Side-chain swaps in a minibinder against a DUF1273 protein

The target was a DUF1273 domain-containing protein from Bacillota.

Target sequence: MNNMTGGLHVKRKLIREKTVCFTGHRSEKLPKGEALEHLRIRLSEEIEKAIKDGYNTFIFGGAYGWDLMAAVEVVKKKTVIDFDNPRYIRLIAVIPYEEQAVRYSIADHELYYEIMPKCDEVITLNTHYNIRCYAQRNQYMVEHSSRIICYWNRQARSGTAQTVRMADKESLEIINLYE

Starting binder sequence: MERVEIPDFRYRGRPFMRVRIANAETGEPIYTVLVRATPERRRIRREFLEAWAKRPSRELIRQFVRDLLAA

Folding the sequences together gives this model.
């Protein structure tokens, strides 16, 4: 588990009212080409709106597709430097099991491991796969957040649908970018 | 003046360099960025640290970050 060490005291506990999580479809169900670029811009805008609303912590689950795309957009926000109006942004990965990315495409596997060191924390819930690990990861994200930015085609049977139902049950603000 | 830390680390066999900038009075983080630790970026860091030791300034930080990202 990556922890901030050295220098300053670290409050490890997440503050729900300042934390956003992501859930959404894998690459196969995302738009292609120009439509994907338009979606990415909308996602970037929702992340910026959350920052302006006082959110400073973003959690993603490490799935290829939406999760990794969202993490990339958060990393871009972290590169902004302003000494007079600092906005320190935390990116946290919550990973269902250590070998999550083993079967990803070469490109997605490389992106996954390029992103992980850029996170402020990587929380790995299980060493190995088990039948509850994805639900455990989804519940962790929802329990620690008050806003969820998702891409869900509103089909009832999917991990995305499960997470959105959890979010609704916990009264998170739900922003679905699927059209 | 801001506090600056620029540690090396390796992650899954790959070298990285992390820039951490914080408010010197409050300790609050201001900025962080991670880049691959290439020879050119290590040179940029070395030159920055030499200049910072002589006379720290916000302009030095801005130029350092700009050079790192452009490299």
């Amino acid at each position: 588990m990556n922890n901030m060490t050295g220098g300053l005291h670290v409050k490890r506990k997440l503050i729900r009212e300042k934390t956003v999580c992501f859930t959404g479809h894998r690459s196969e169900k995302l738009p292609k080409g120009e439509a994907l670029e338009h979606l990415r811009i909308r996602l970037s805008e929702e992340i910026e709106k959350a920052i302006k609303d006082g959110y400073n912590t973003f959690i993603f689950g490490g799935a290829y597709g939406w999760d990794l795309m969202a993490a990339v957009e958060v990393v871009k926000k972290k590169t902004v430097i302003d000494f007079d109006n600092p906005r320190y942004i935390r990116l946290i990965a919550v990973i269902p099991y250590e070998e999550q990315a083993v079967r990803y495409s070469i490109a997605d596997h490389e992106l996954y491991y390029e992103i992980m060191p850029k996170c402020d924390e990587v929380i790995t819930l299980n060493t190995h796969y088990n039948i509850r690990c994805y639900a455990q990861r989804n519940q962790y994200m929802v329990e620690h957040s008050s806003r969820i930015i998702c891409y869900w085609n509103r089909q009832a049977r999917s991990g995305t649908a499960q997470t959105v139902r959890m979010a609704d049950k916990e009264s998170l603000e739900i922003i679905n970018l699927y059209e | 003046m801001e506090r600056v830390e620029i540690p090396d680390f390796r992650y899954r066999g790959r070298p990285f360099m992390r820039v951490r900038i914080a408010n010197a009075e409050t300790g609050e983080p201001i900025y962080t960025v991670l880049v691959r630790a290439t020879p050119e970026r290590r040179r940029i860091r070395r030159e920055f640290l030499e200049a910072w030791a002589k006379r720290p300034s916000r302009e030095l930080i801005r130029q350092f970050v700009r050079d790192l990202l452009a490299a």

The structures and binding effects described here, however plausible, were all predicted rather than measured.

The first candidate carried P7E, in the binder's first strand, where the proline had no consistent contact with the target. It was a poorer predicted binder than the start, which remained the working design. The variant could not be placed reliably on the target, and the contacts offered no explanation for the loss.

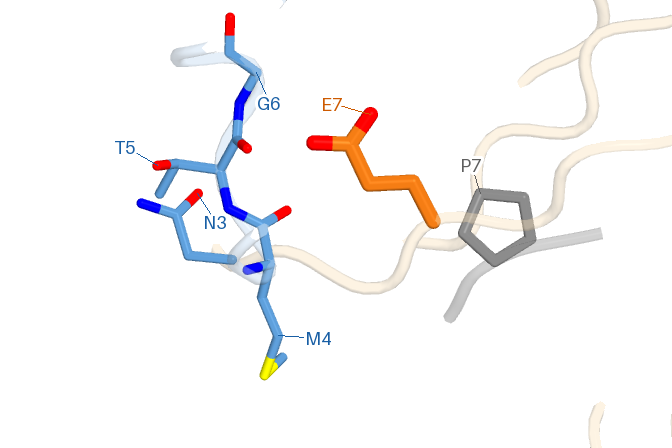
P7E near target N3, M4, T5 and G6, with the old side chain in gray, the new one in orange and target residues in blue. Dashes in these pictures mark polar contacts in a single prediction; the description keeps to bonds found in a majority of the models.

The next candidate combined Y31R in the third strand with R62P in the second helix. Binder Y31 had lain against target T79, V80 and I81 and hydrogen-bonded to the T79 backbone, while binder R62 rested on target F83. Predicted affinity was far lower, and the pair was dropped. No dependable binding arrangement emerged. Proline may have disrupted the helix, and arginine may have suited the largely nonpolar patch poorly, but the effects could not be separated.

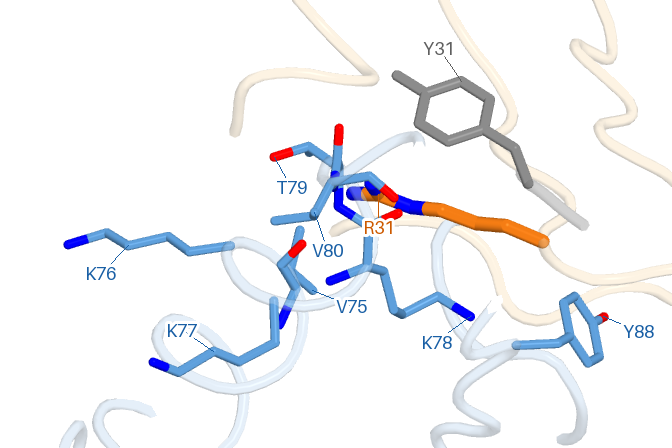
Y31R, overlaid on the earlier design's pose, with target K78, T79, V80 and Y88 among the residues drawn.

R58V changed a second-helix arginine that lay against target F83 and formed a salt bridge with target D84. This swap was predicted to be very harmful and was not kept. The binder's position became uncertain. A short, branched valine probably could not replace arginine's reach or charge, and it is also less comfortable in a helix.

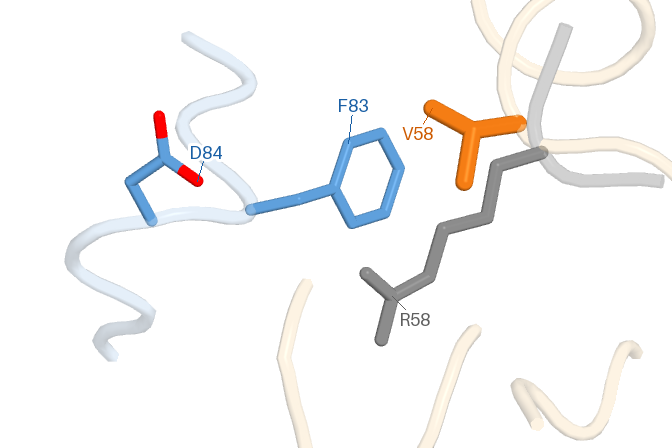
R58V beside target F83 and D84.

Another candidate put R58L at that same site and added F16V, in the second strand, where the phenylalanine had touched target P117. It came out far behind in the prediction, leaving the working design unchanged. Again there was no trustworthy complex to inspect. Leucine suits a helix but cannot pair with an aspartate, and valine offers a proline less surface than an aromatic ring does, so either swap could have contributed.

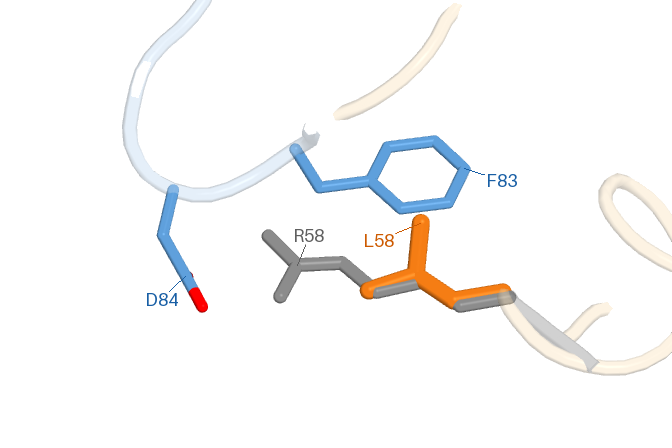
R58L, overlaid on the earlier design's pose, beside target F83 and D84.

L34T replaced a third-strand leucine that sat against target P117 and K118. Predicted affinity was much higher, and this became the working design. The threonine retained the contact with K118, and elsewhere binder P29 came to rest on target R12. Threonine's branched side chain favors a strand, and its smaller, partly polar surface may have been a better neighbor for the target's lysine.

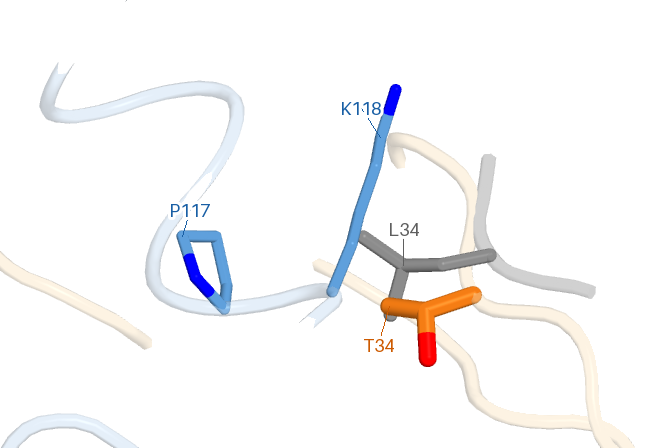
L34T beside target P117 and K118.

On that background, E28Q altered a loop glutamate that formed a salt bridge with target R12. Predicted affinity was essentially unchanged, so the glutamate stayed. Glutamine found no lasting partner, and binder P29 also lost its contact with target R12. Neither interaction seemed to count for much, which argued against the P29 contact as the source of the gain from L34T.

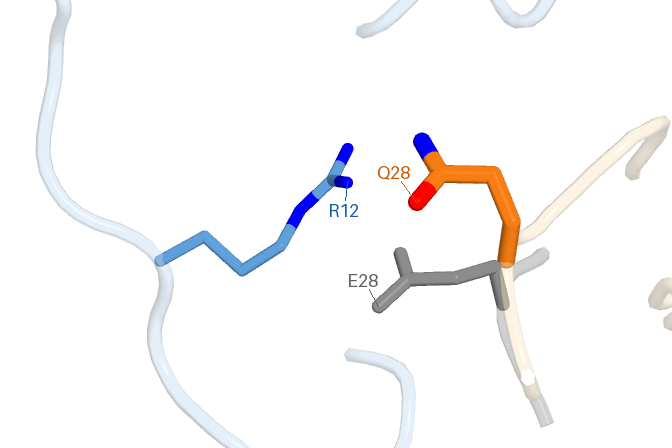
E28Q beside target R12.

R58K returned to the second-helix arginine, which in this working design touched target F83 without the salt bridge to D84. The swap was predicted to be harmless, though it was not adopted. Lysine lay against F83 as arginine had. Set beside the valine result, this suggested that a long, positively charged side chain of either kind could serve here.

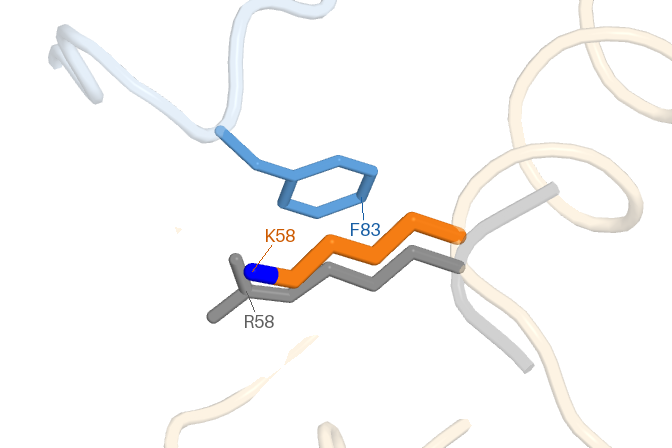
R58K beside target F83.

The following candidate paired R20F in the second strand with L69R in the second helix. Binder R20 had only grazed target L8 and V10, while binder L69 sat against target T79. The pair came out level in the prediction and was set aside. The new phenylalanine settled on L8, the new arginine kept just a glancing contact with T79, and binder T34 picked up target P117. A gain at one site may have offset a loss at the other, or both may have mattered little.

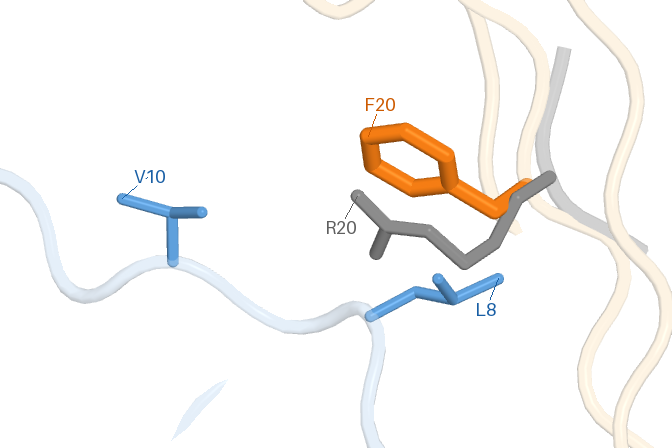
R20F beside target L8 and V10.

P7E was then tried in the design carrying L34T, where the first-strand proline rested on target L8. The candidate was a better predicted binder and became the working design. The glutamate itself held no persistent contact. Farther away, binder Y31 gave up its packing and backbone hydrogen bond at target T79, gaining a hydrogen bond to the backbone of target D82 and a contact with target P86. Binder P29 left target R12. These rearrangements did not clearly explain the gain, but the same swap had been unfavorable in the starting design, so its effect appeared to depend on the surrounding interface.

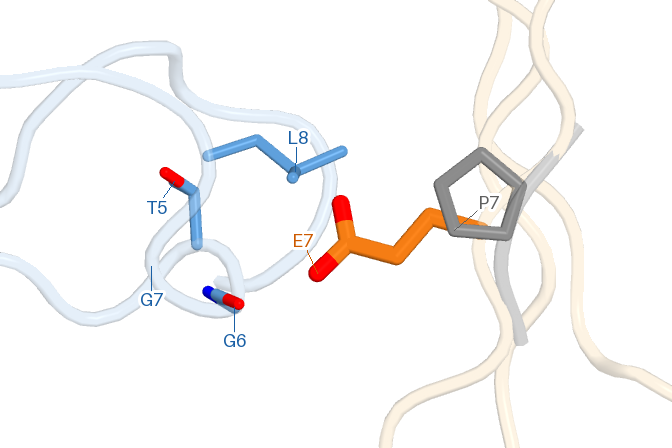
P7E near target T5, G6, G7 and L8.

I30A trimmed a third-strand isoleucine that leaned on target P86. Predicted affinity hardly moved, and the isoleucine was retained. Alanine only brushed target P86, R87 and Y88, suggesting that the larger side chain's hydrophobic contact was dispensable.

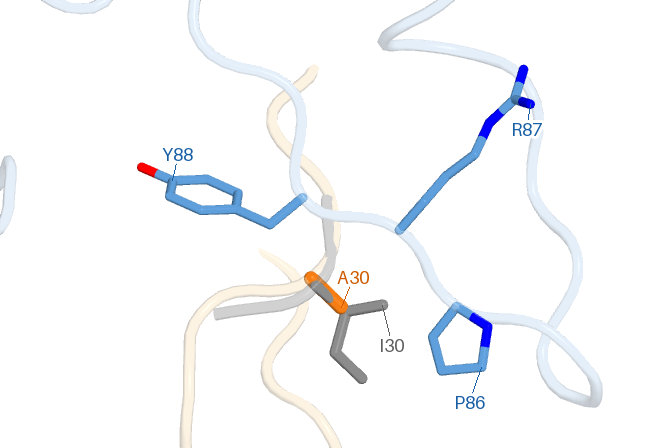
I30A beside target P86, R87 and Y88.

R12M changed the binder's own R12, a loop residue lying against target Y113. This candidate was an equally good predicted binder, and the working design stood. Methionine kept the Y113 contact, although binder Y31 lost touch with target P86. The target's tyrosine probably needed only a long, flexible side chain against its ring, with the charge adding little.

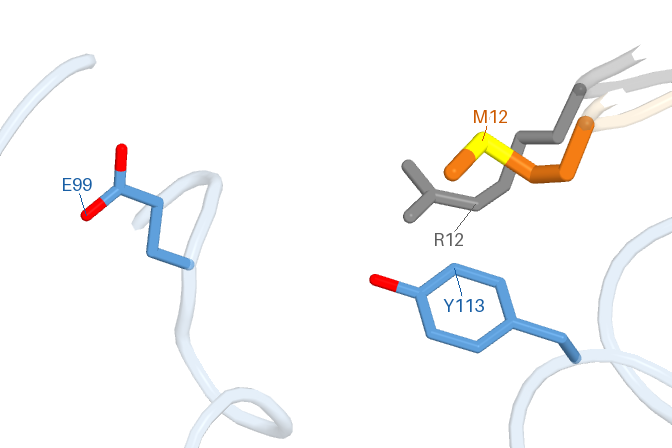
Binder R12M with target E99 and Y113.

T34S and R58M came together in the next candidate. In the third strand, binder T34 had touched target K118, and in the second helix, binder R58 had both its contact with target F83 and its salt bridge to target D84. The combination was predicted to be harmful and was not carried forward. Serine merely skimmed target P117, K118 and C119, while methionine kept F83 but lost the salt bridge.

The binder also shifted on the target. Its R18 moved a hydrogen bond from the backbone of target P117 to that of C119, its I21 reached target F83, and its I30 made a main-chain hydrogen bond with target Y88. Meanwhile binder E2 left F83, and the salt bridge between binder R36 and target E114 broke. Losing threonine's methyl group, arginine's charge or both could have unsettled the interface.

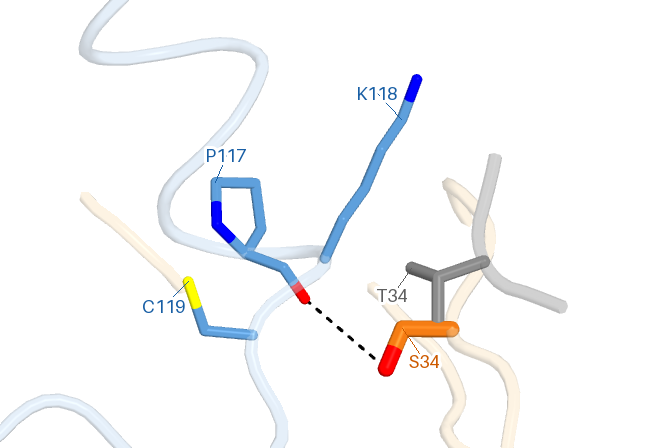
T34S beside target P117, K118 and C119.

I30E put a charge in place of the third-strand isoleucine that touched target P86. The prediction showed no real change, and the swap was left out. Glutamate made only faint contact with target H9 and Y88. As with alanine, the position appeared tolerant, perhaps because it was open enough to solvent to accommodate a charge.

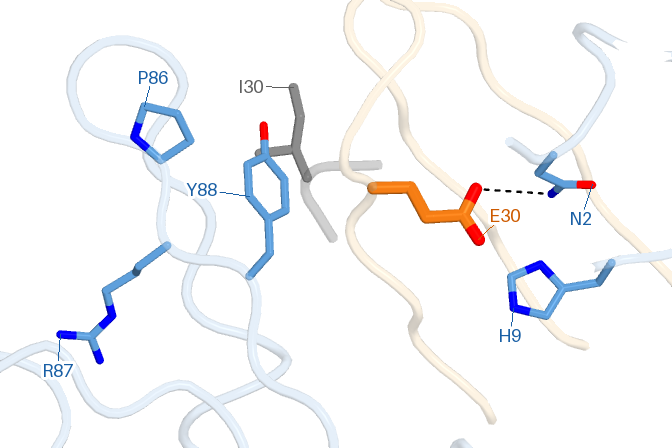
I30E with target N2, H9, P86, R87 and Y88.

Y31L replaced the neighboring third-strand tyrosine, which by then hydrogen-bonded to the backbone of target V80 and D82 and lay against V80, I81 and P86. It was predicted to be harmless but no improvement, so the working design kept its tyrosine. Leucine nestled against target T79 and I81, and binder I30 gained a contact with target F83. The tyrosine's hydrogen bonds were apparently not essential, or the new nonpolar contacts made up for them.

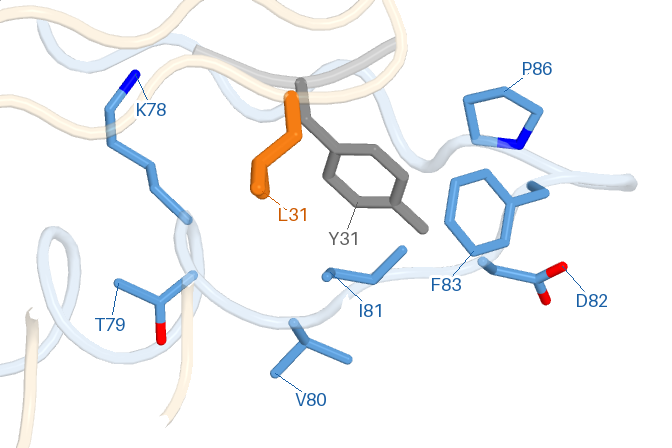
Y31L beside target residues K78 through F83 and P86.

T32Y changed a third-strand threonine that made only light contact with target K78, Y88 and D120. The result was a much poorer predicted binder, and the threonine stayed. The new tyrosine lay against target Y88, while binder Y31 lost target P86. Those modest changes did not account for so large a drop, though a bulky ring might have hindered the strand's close approach to the target.

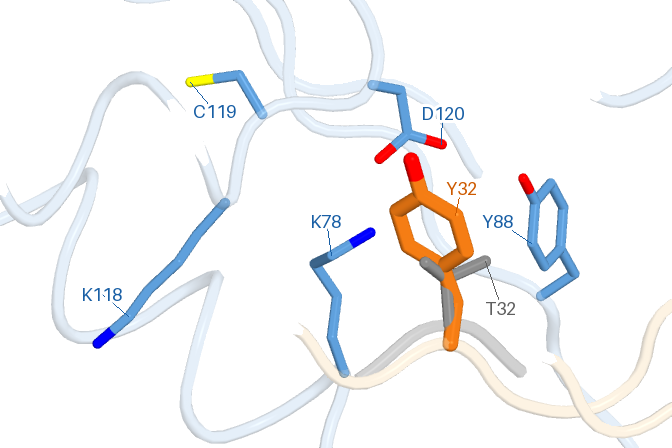
T32Y among target K78, Y88, K118, C119 and D120.

E7N exchanged the first-strand glutamate, which had no regular partner on the target. The candidate came out about even in the prediction and was not taken up. Asparagine likewise made no stable contact, so the earlier benefit of P7E probably did not require a negative charge. Removing proline, which lacks the backbone amide hydrogen used in strand pairing, may have mattered more, though only in the background containing L34T.

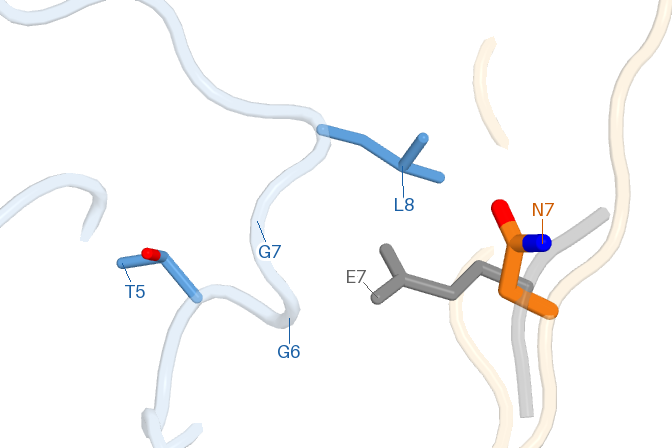
E7N near target T5, G6, G7 and L8.

Y11F in the first strand was combined with Y31A in the third. Binder Y11 had rested on target Y113, M116 and P117. Binder Y31 had touched target V80, I81 and P86, with hydrogen bonds to the V80 and D82 backbone. This candidate came out ahead in the prediction, and both swaps entered the working design.

Phenylalanine kept the same partners as Y11, whereas alanine only grazed target K78 through I81. The binder repositioned, its I30 meeting target F83 and its T32 forming a main-chain hydrogen bond with target K78. Removing the large side chain at binder position 31 may have let the two backbones approach, and dropping the hydroxyl at position 11 may have suited a mostly nonpolar patch. Neither swap was tested alone, so the credit belonged to the pair.

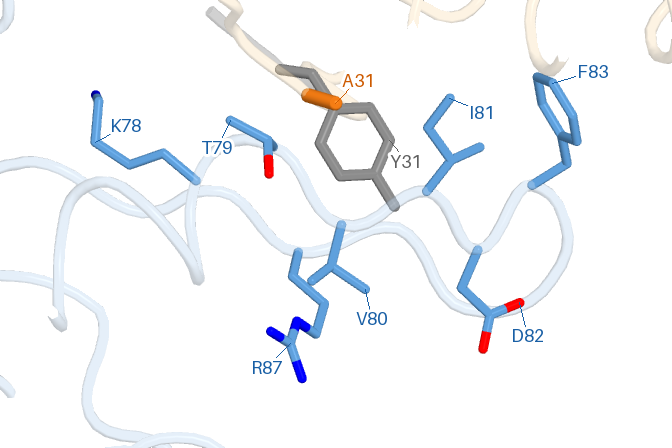
Y31A beside target residues K78 through F83 and R87.

That candidate was the best of the series. It carried P7E, Y11F, Y31A and L34T, had a confidently modelled interface, and was a far better predicted binder than the start.

Final binder sequence: MERVEIEDFRFRGRPFMRVRIANAETGEPIATVTVRATPERRRIRREFLEAWAKRPSRELIRQFVRDLLAA

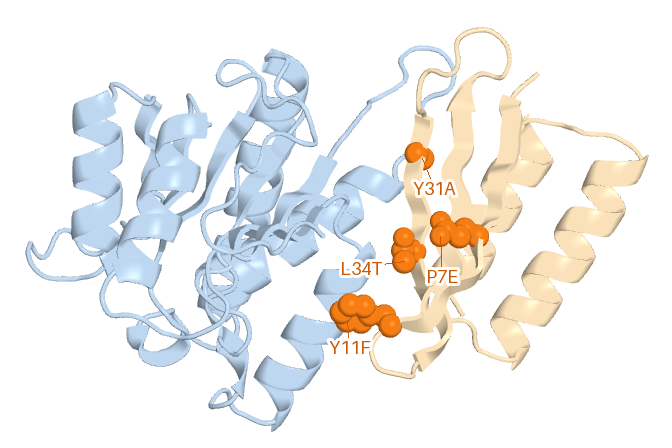
The whole final complex, with the target in pale blue, the binder in pale orange and the side chains that differ from the start as orange spheres.

Taken together, the predictions favored a binder that covered two regions of the target. On the helical surface around target Y113, M116, P117 and K118, binder F9, F11 and F16 gathered aromatic rings around P117, and binder R18 hydrogen-bonded to its backbone. Binder R14 and R36 paired with target E110 and E114, respectively, although none of these binder residues was varied alone. Threonine was strongly preferred to leucine at binder position 34, beside target K118, and either arginine or methionine served at position 12, against target Y113.

Along the target stretch from K78 to Y88, binder E2, I30, R58, I61 and R62 surrounded target F83, while binder V33, V65 and L69 covered target T79 and I81. Here the predictions favored a long, positive side chain at binder position 58 and threonine over tyrosine at 32, where the backbones met. Position 31 accepted leucine or, alongside Y11F, alanine, and positions 28 and 30 tolerated the swaps tried. Once T34 was present, glutamate or asparagine was preferable to proline at position 7. The changes to avoid, on these predictions, were valine at 58 and a bulky ring at 32, along with the pairs Y31R with R62P, F16V with R58L, and T34S with R58M, in which the harm could not be assigned to a single swap.